Client: The target is Regulator of nucleoside diphosphate kinase: MPPSILVSSHDLARLEAMLESSALNNHPAAAALADELGRARVVPPDQIPGDVVTMHSRIECEDELHGERHTLTLVYPHEADVQHSRISVLAPVGTALLGLSVGQSIDWRAPGGRDLRLRVTAVHDQPEAAGDFRR

The starting antibody Fv, numbered sequentially along each chain, is: VH: QVQLQESGPGLVKPSQTLSLTCSFSGFSLSPNSVAVGWIRQPSGKGLEWLAHIYHDDDKWYNPSLKSRLTISKDTSKNQVSLKITSVTAADTAVYFCARIQTLGLMFLSWGQGTLVTVSS VL: DIQMTQSTSSLSASVGDRVTITCRASQSVRPYLNWYQQKPGKAVKLLIYWLSDLFSGVPSRFSGSGSGTDYTLTISSLQQEDFATYFCQQEYSEVLTFGQGTKLEIK

Predicted complex (target, then binder):
Amino acid sequence: MPPSILVSSHDLARLEAMLESSALNNHPAAAALADELGRARVVPPDQIPGDVVTMHSRIECEDELHGERHTLTLVYPHEADVQHSRISVLAPVGTALLGLSVGQSIDWRAPGGRDLRLRVTAVHDQPEAAGDFRR
Amino acid sequence: QVQLQESGPGLVKPSQTLSLTCSFSGFSLSPNSVAVGWIRQPSGKGLEWLAHIYHDDDKWYNPSLKSRLTISKDTSKNQVSLKITSVTAADTAVYFCARIQTLGLMFLSWGQGTLVTVSS
Amino acid sequence: DIQMTQSTSSLSASVGDRVTITCRASQSVRPYLNWYQQKPGKAVKLLIYWLSDLFSGVPSRFSGSGSGTDYTLTISSLQQEDFATYFCQQEYSEVLTFGQGTKLEIK
């Protein structure tokens, strides 16, 4: 059974509202994200640990199999910009990273069959850590 | 700004080796989620992926062409090279290099392409 | 190998039309489907990635969707600069494949 993710109550409310949008009917990741949110441990934004990946957090990951570093910001779909490492929470890797803590790893098979082991090494610019509970 | 530029011989005789170089700027093949690949397009036809290479020398080839392809990099020069051995008229195409996002396999930025003609 | 088929090789339309370009995969590749635009003398441009995400600088009149093995690129109100050739591409398998292309021409 996969471990529960940690999500702020603010992020949960916004993500659930997003998932009710008719524009996301038939979006392949929407059901998976809804299931994850249904299992989430929910905390107030002022109580979420600073090392948890939240919406709009800038994340550093290391791929332990290839020695690659990845820096990305987890965003809502309308904010996506892969060229500037702004990755939608509905992108395959985005869904996998939401709610992880620094030190946690996921095994992920990237498109095209390349195996990665991504470890979250830092969370930066977490809105909650800066006292921004409404972003 | 990200830019990629292909260079190649223009004309190659059958049975020879075709050598291509992709020179790029605005990014490097570093341990930060970037790869460079090669795609070709015969005249009036579709696009065919050939190969790509990651910073750690991980190399992926189109299996239909793998026995004739060699991809390599020179990270200090920001260059990726492709060799195709034993060329025939079927290898006549425009050759493109492109930057790849390594959390996916989309071709983010493309060069302008270079035409290679295989002819006696 | 996963075959990507764009059964329409050429499509005629007028400025202002809604245009749909289709791509069929030999198996489901969702969400690992991308769309590109190619104009003569210009670099190929990524338009849509991961099924429906717009690449930077791509106008909102472009959208992507699909279910099962059928995928579509839609241009909601065709502009003069949209006349080009469009390719789908899957990134699901180890062997990356493109559709044959659909050329969009002025009616």

Consultant: All the structures and binding effects we discuss are computed predictions, not measurements.

Client: VH Leu103, in CDR-H3, rests against target His70 and Trp108. Does the Leu103 to Gly mutant bind more tightly than the parent sequence?

Consultant: No, it is predicted to bind far less tightly. No reliable pose emerges, but removing the side chain probably leaves a gap beside those two rings.

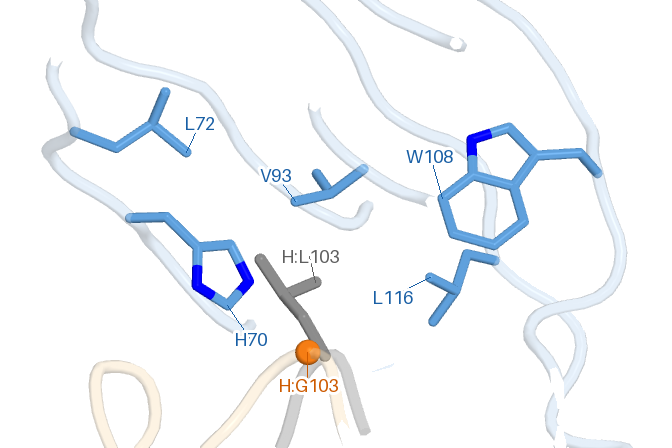
VH Leu103 to Gly near target His70, Val93 and Trp108, with the old side chain gray, the new residue orange and the target blue. In every panel, a dashed line is a polar contact in that particular model; only those that persist from model to model count as bonds in the text.

Client: VL Tyr49, a framework residue, touches target Val82. Does Tyr49 to Phe cost us anything?

Consultant: Yes, predicted binding drops. The pose is too uncertain to read, though the missing hydroxyl is the only chemical difference.

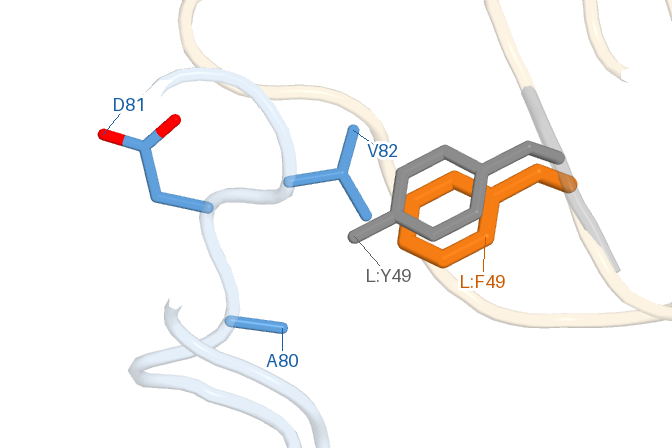
VL Tyr49 to Phe beside target Ala80, Asp81 and Val82.

Client: VL Ser93, in CDR-L3, grazes target Gly112. Which binds more tightly, Ser93 to Asn or the parent sequence?

Consultant: Neither; they look equivalent in the model. Asparagine stays just as peripheral, so we keep serine.

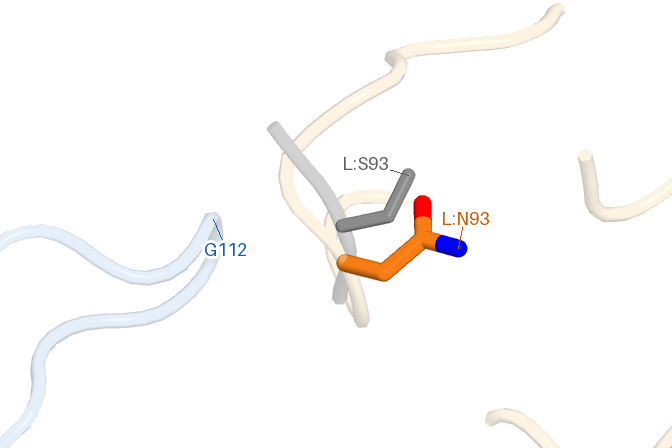
VL Ser93 to Asn near target Gly112.

Client: VL Leu54, in CDR-L2, hardly reaches target Ala80. Does Leu54 to Phe tighten or loosen the complex?

Consultant: Neither; modelled binding is about the same, and leucine stays. The ring gains no real contact. VL Arg30 loses its hydrogen bond to the target Asn26 backbone, apparently at little cost.

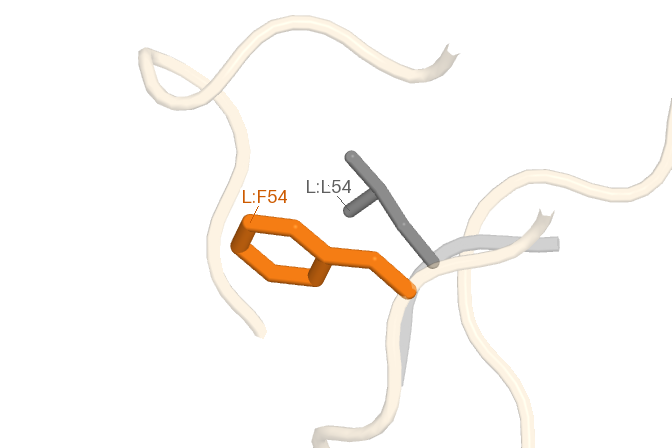
VL Leu54 to Phe, with no target residue close enough to show.

Client: VL Glu91, in CDR-L3, lies against target Pro111 and shares a backbone hydrogen bond with Gly112. How does Glu91 to Thr alter the interaction?

Consultant: The predicted interaction is greatly enhanced, and this becomes the parent sequence. Threonine keeps the backbone bond but gives up the proline contact. VH Ser33 gains a hydrogen bond to target His70, while VH Asp56 loses one to target His66. A short, neutral residue may fit better and avoid the cost of burying a charge beside proline.

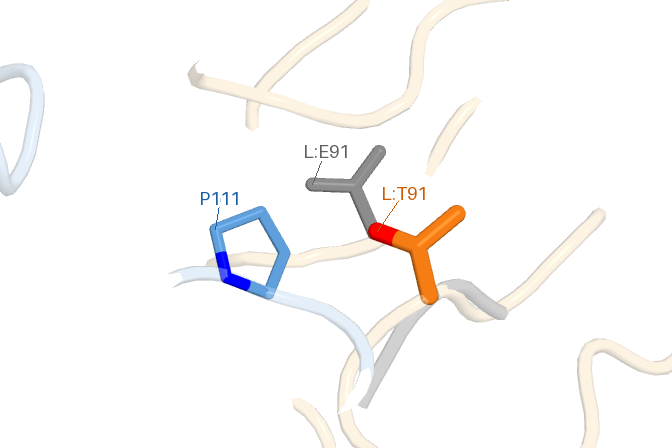
VL Glu91 to Thr beside target Pro111.

Client: VL Tyr49 now both touches target Val82 and hydrogen-bonds to its backbone. Can I order Tyr49 to Leu without worrying about binding?

Consultant: No, binding is expected to drop. Leucine still touches Val82 but cannot make the bond. Other contacts also go: VH Gln101 with target Val82, VL Leu51 with target Pro28, and VL Tyr92 with target Gly112. Both replacements lack the hydroxyl, which suggests it matters.

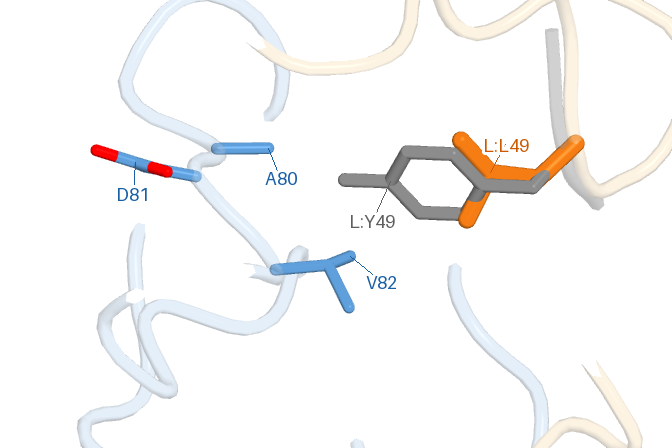
VL Tyr49 to Leu beside target Ala80, Asp81 and Val82.

Client: VL Asp53, in CDR-L2, skims target Ala80 and Ser88. Does Asp53 to Glu bind more tightly?

Consultant: No, about as tightly in the model, so aspartate stays. The longer acid remains marginal. VH Ser33 gains a backbone bond to target Arg69, and VL Leu51 leaves target Pro28.

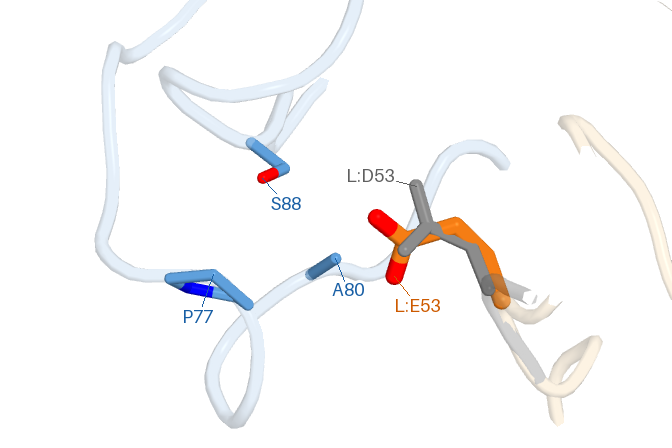
VL Asp53 to Glu near target Pro77, Ala80 and Ser88.

Client: VL Thr91 holds target Gly112 backbone to backbone. Does Thr91 to Met cost any binding?

Consultant: Yes, computed binding weakens. Methionine keeps that bond and reaches target Pro111, and VL Arg30 meets target His27. However, VL Pro31, Leu51 and Tyr92 lose their respective contacts with target Pro92, Pro28 and Gly112. A long side chain here, even an uncharged one, may displace its neighbours.

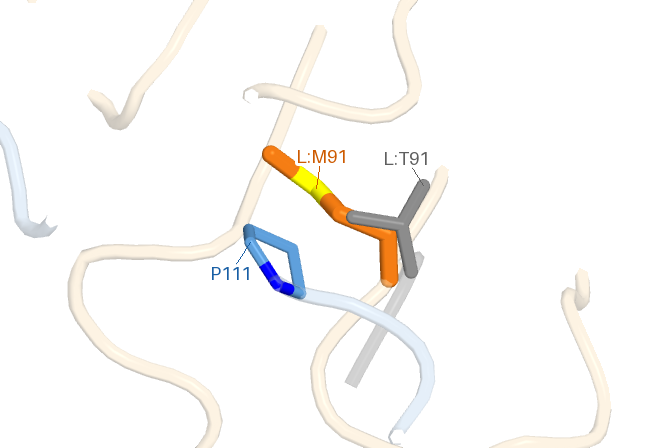
VL Thr91 to Met beside target Pro111.

Client: VH Leu105, in CDR-H3, sits against target Pro111. Compare Leu105 to His with the parent sequence: which binds more tightly?

Consultant: The parent sequence, by a wide predicted margin. Histidine trades the packing for a hydrogen bond to the Pro111 backbone, and VL Leu51 loses target Pro28. A polar bond seems a poor substitute for covering proline's nonpolar ring.

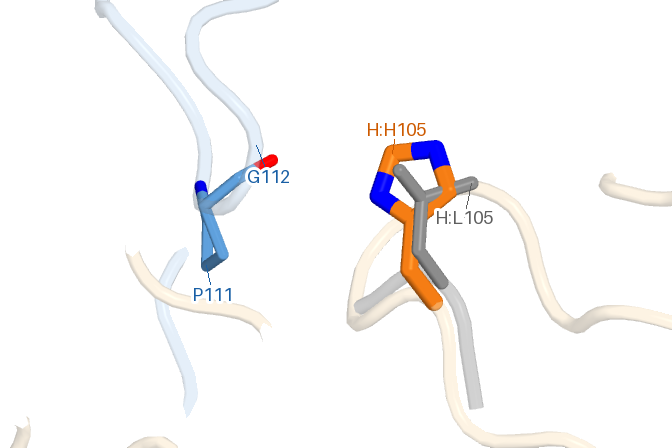
VH Leu105 to His beside target Pro111 and Gly112.

Client: VH Leu103 now nestles among target His70, Val93 and Trp108. Does Leu103 to Asp tighten or loosen the complex?

Consultant: It loosens the modelled complex greatly. Aspartate hydrogen-bonds to His70 but loses the packing. VH Pro31 and Ser33 gain contacts with target Arg69, while some with target Val82 and Gly112 disappear. Taken with glycine, this suggests the patch needs a hydrophobic side chain to fill it.

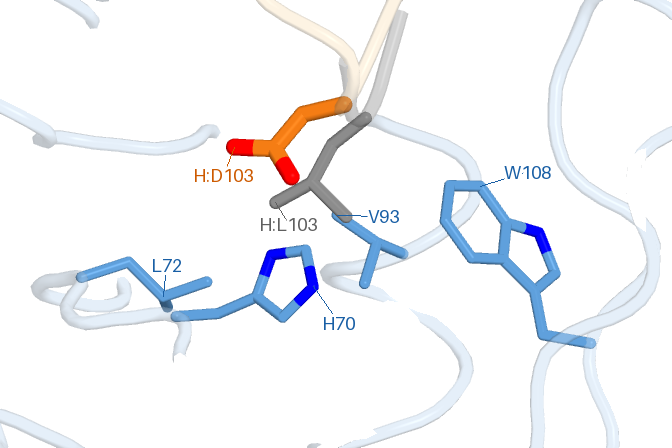
VH Leu103 to Asp among target His70, Leu72, Val93 and Trp108.

Client: Back at VH Leu105, which covers target Pro111, how does Leu105 to Tyr alter the interaction?

Consultant: The predicted interaction is sharply diminished. Tyrosine touches both Pro111 and Gly112, but VH Ser33 and VL Tyr92 lose their hydrogen bonds, and VL Leu51 its packing. The ring is probably too bulky for this spot.

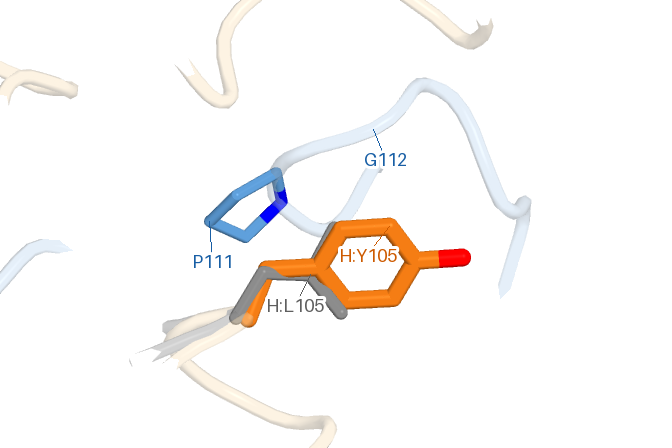
VH Leu105 to Tyr beside target Pro111 and Gly112.

Client: At that same contact with target Pro111, can I safely order VH Leu105 to Gly?

Consultant: No, binding is predicted to fall. Glycine scarcely reaches the proline. VH Asp56 regains its bond to target His66, but contacts with target Pro92, Val93 and Gly112 are lost. A gap here seems less damaging than an ill-fitting ring.

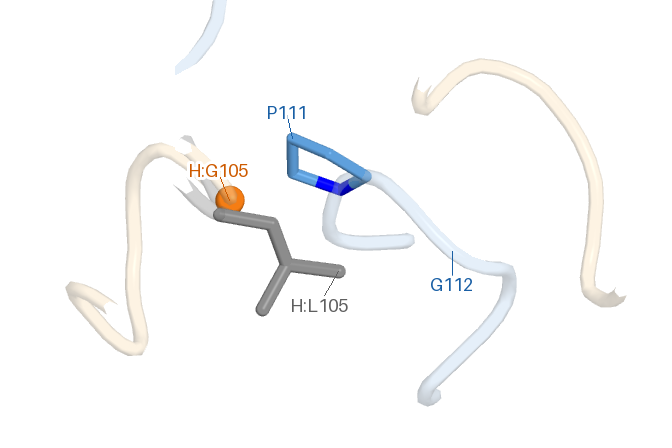
VH Leu105 to Gly near target Pro111 and Gly112.

Client: VH Gln101, in CDR-H3, leans on target Val82. Does the Gln101 to Phe mutant bind more tightly than the parent sequence?

Consultant: Yes, more tightly in the prediction, so it joins VL Thr91 in the parent sequence. Phenylalanine keeps Val82 and adds target Ile87. Its nonpolar ring likely suits these two aliphatic side chains better than an amide does.

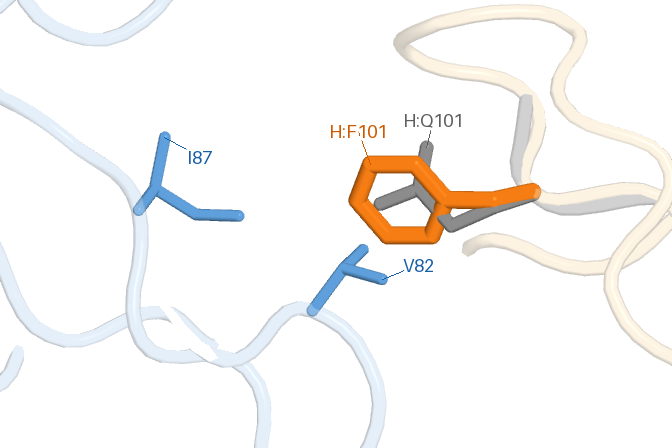
VH Gln101 to Phe beside target Val82 and Ile87.

Client: VL Ser93 still only brushes target Gly112. Does Ser93 to Phe cost us anything?

Consultant: No cost; predicted binding holds. Even a large ring finds little to touch, so serine remains.

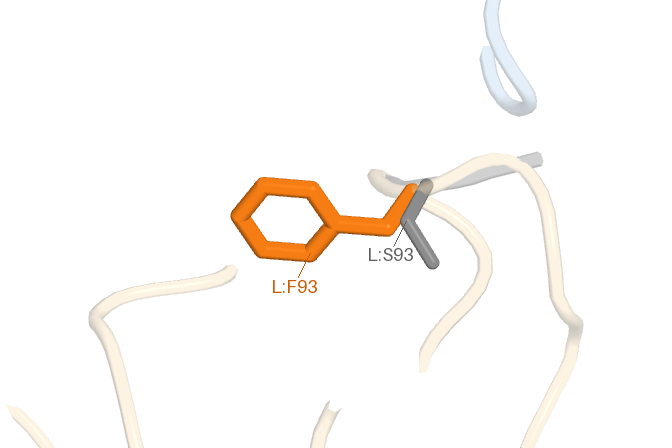
VL Ser93 to Phe, with no target residue near enough to draw.

Client: VL Tyr92, in CDR-L3, makes a backbone hydrogen bond with target Gly112. Which binds more tightly, Tyr92 to Ile or the parent sequence?

Consultant: Neither; the predictions are comparable, and we keep tyrosine. Isoleucine makes the same bond, which needs no side-chain atoms.

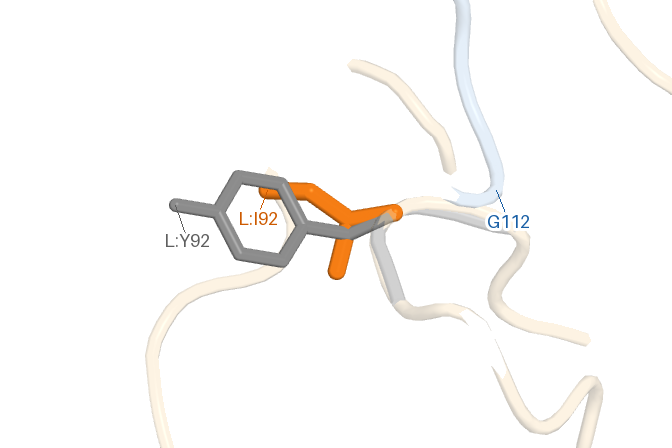
VL Tyr92 to Ile beside target Gly112.

Client: At that same backbone contact, does VL Tyr92 to Val tighten or loosen the complex?

Consultant: Neither; modelled binding is essentially unchanged, and the parent sequence stands. The bond to target Gly112 survives again, suggesting that the ring contributes little.

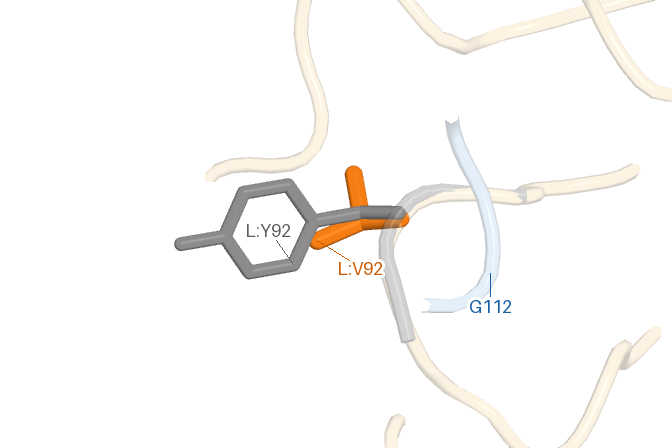
VL Tyr92 to Val beside target Gly112.

Client: VL Arg30, in CDR-L1, lies against target Pro28. How does Arg30 to Gly alter the interaction?

Consultant: The computed interaction is enhanced, and we keep the edit. Glycine makes little contact itself, and VL Tyr92 loses its backbone bond. However, VL Pro31, Trp50 and Leu51 gain packing against target Ala29, Val93 and His27, respectively. Removing the long side chain may let the neighbouring residues settle closer.

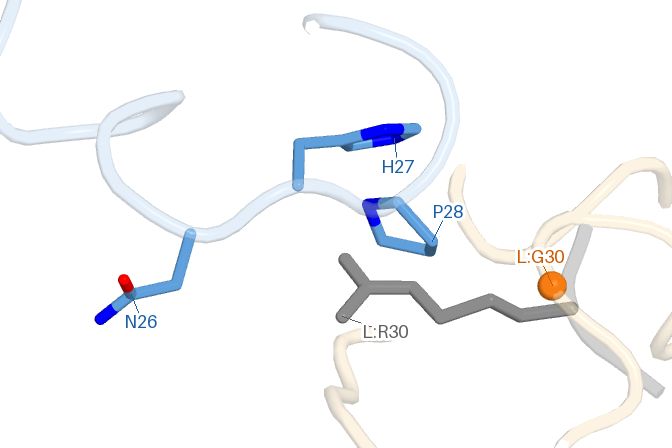
VL Arg30 to Gly near target Asn26, His27 and Pro28.

Client: Which design is best overall?

Consultant: The one combining VL Glu91 to Thr, VH Gln101 to Phe and VL Arg30 to Gly, predicted to bind far better than the start: VH: QVQLQESGPGLVKPSQTLSLTCSFSGFSLSPNSVAVGWIRQPSGKGLEWLAHIYHDDDKWYNPSLKSRLTISKDTSKNQVSLKITSVTAADTAVYFCARIFTLGLMFLSWGQGTLVTVSS VL: DIQMTQSTSSLSASVGDRVTITCRASQSVGPYLNWYQQKPGKAVKLLIYWLSDLFSGVPSRFSGSGSGTDYTLTISSLQQEDFATYFCQQTYSEVLTFGQGTKLEIK

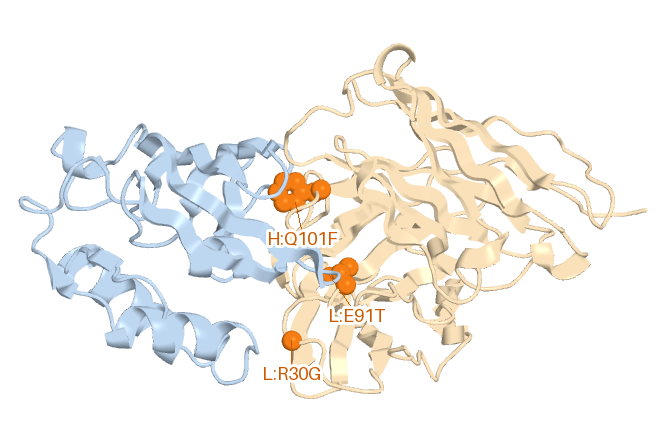
The final complex, with the target pale blue, the binder pale orange and the changed side chains as orange spheres.

Client: What does this target want from a binder?

Consultant: The predictions favor well-fitted hydrophobic side chains in CDR-H3: VH Phe101 against target Val82 and Ile87, VH Leu103 against target His70 and Val93, and VH Leu105 against target Pro111. In VL, they favor Tyr49 with its hydroxyl, a short neutral residue at 91 and glycine at 30. VL positions 53, 54, 92 and 93 tolerate the replacements tried, without gain. VH Asp56 and Asp58 form modelled salt bridges with target Arg114, flanked by VH Tyr54 and Trp60, though no mutant tests their importance.

The predictions argue against glycine or aspartate at VH 103, glycine or polar rings at VH 105, and long side chains at VL 91. At both CDR-H3 leucines, they favor keeping nonpolar packing over trading it for a hydrogen bond.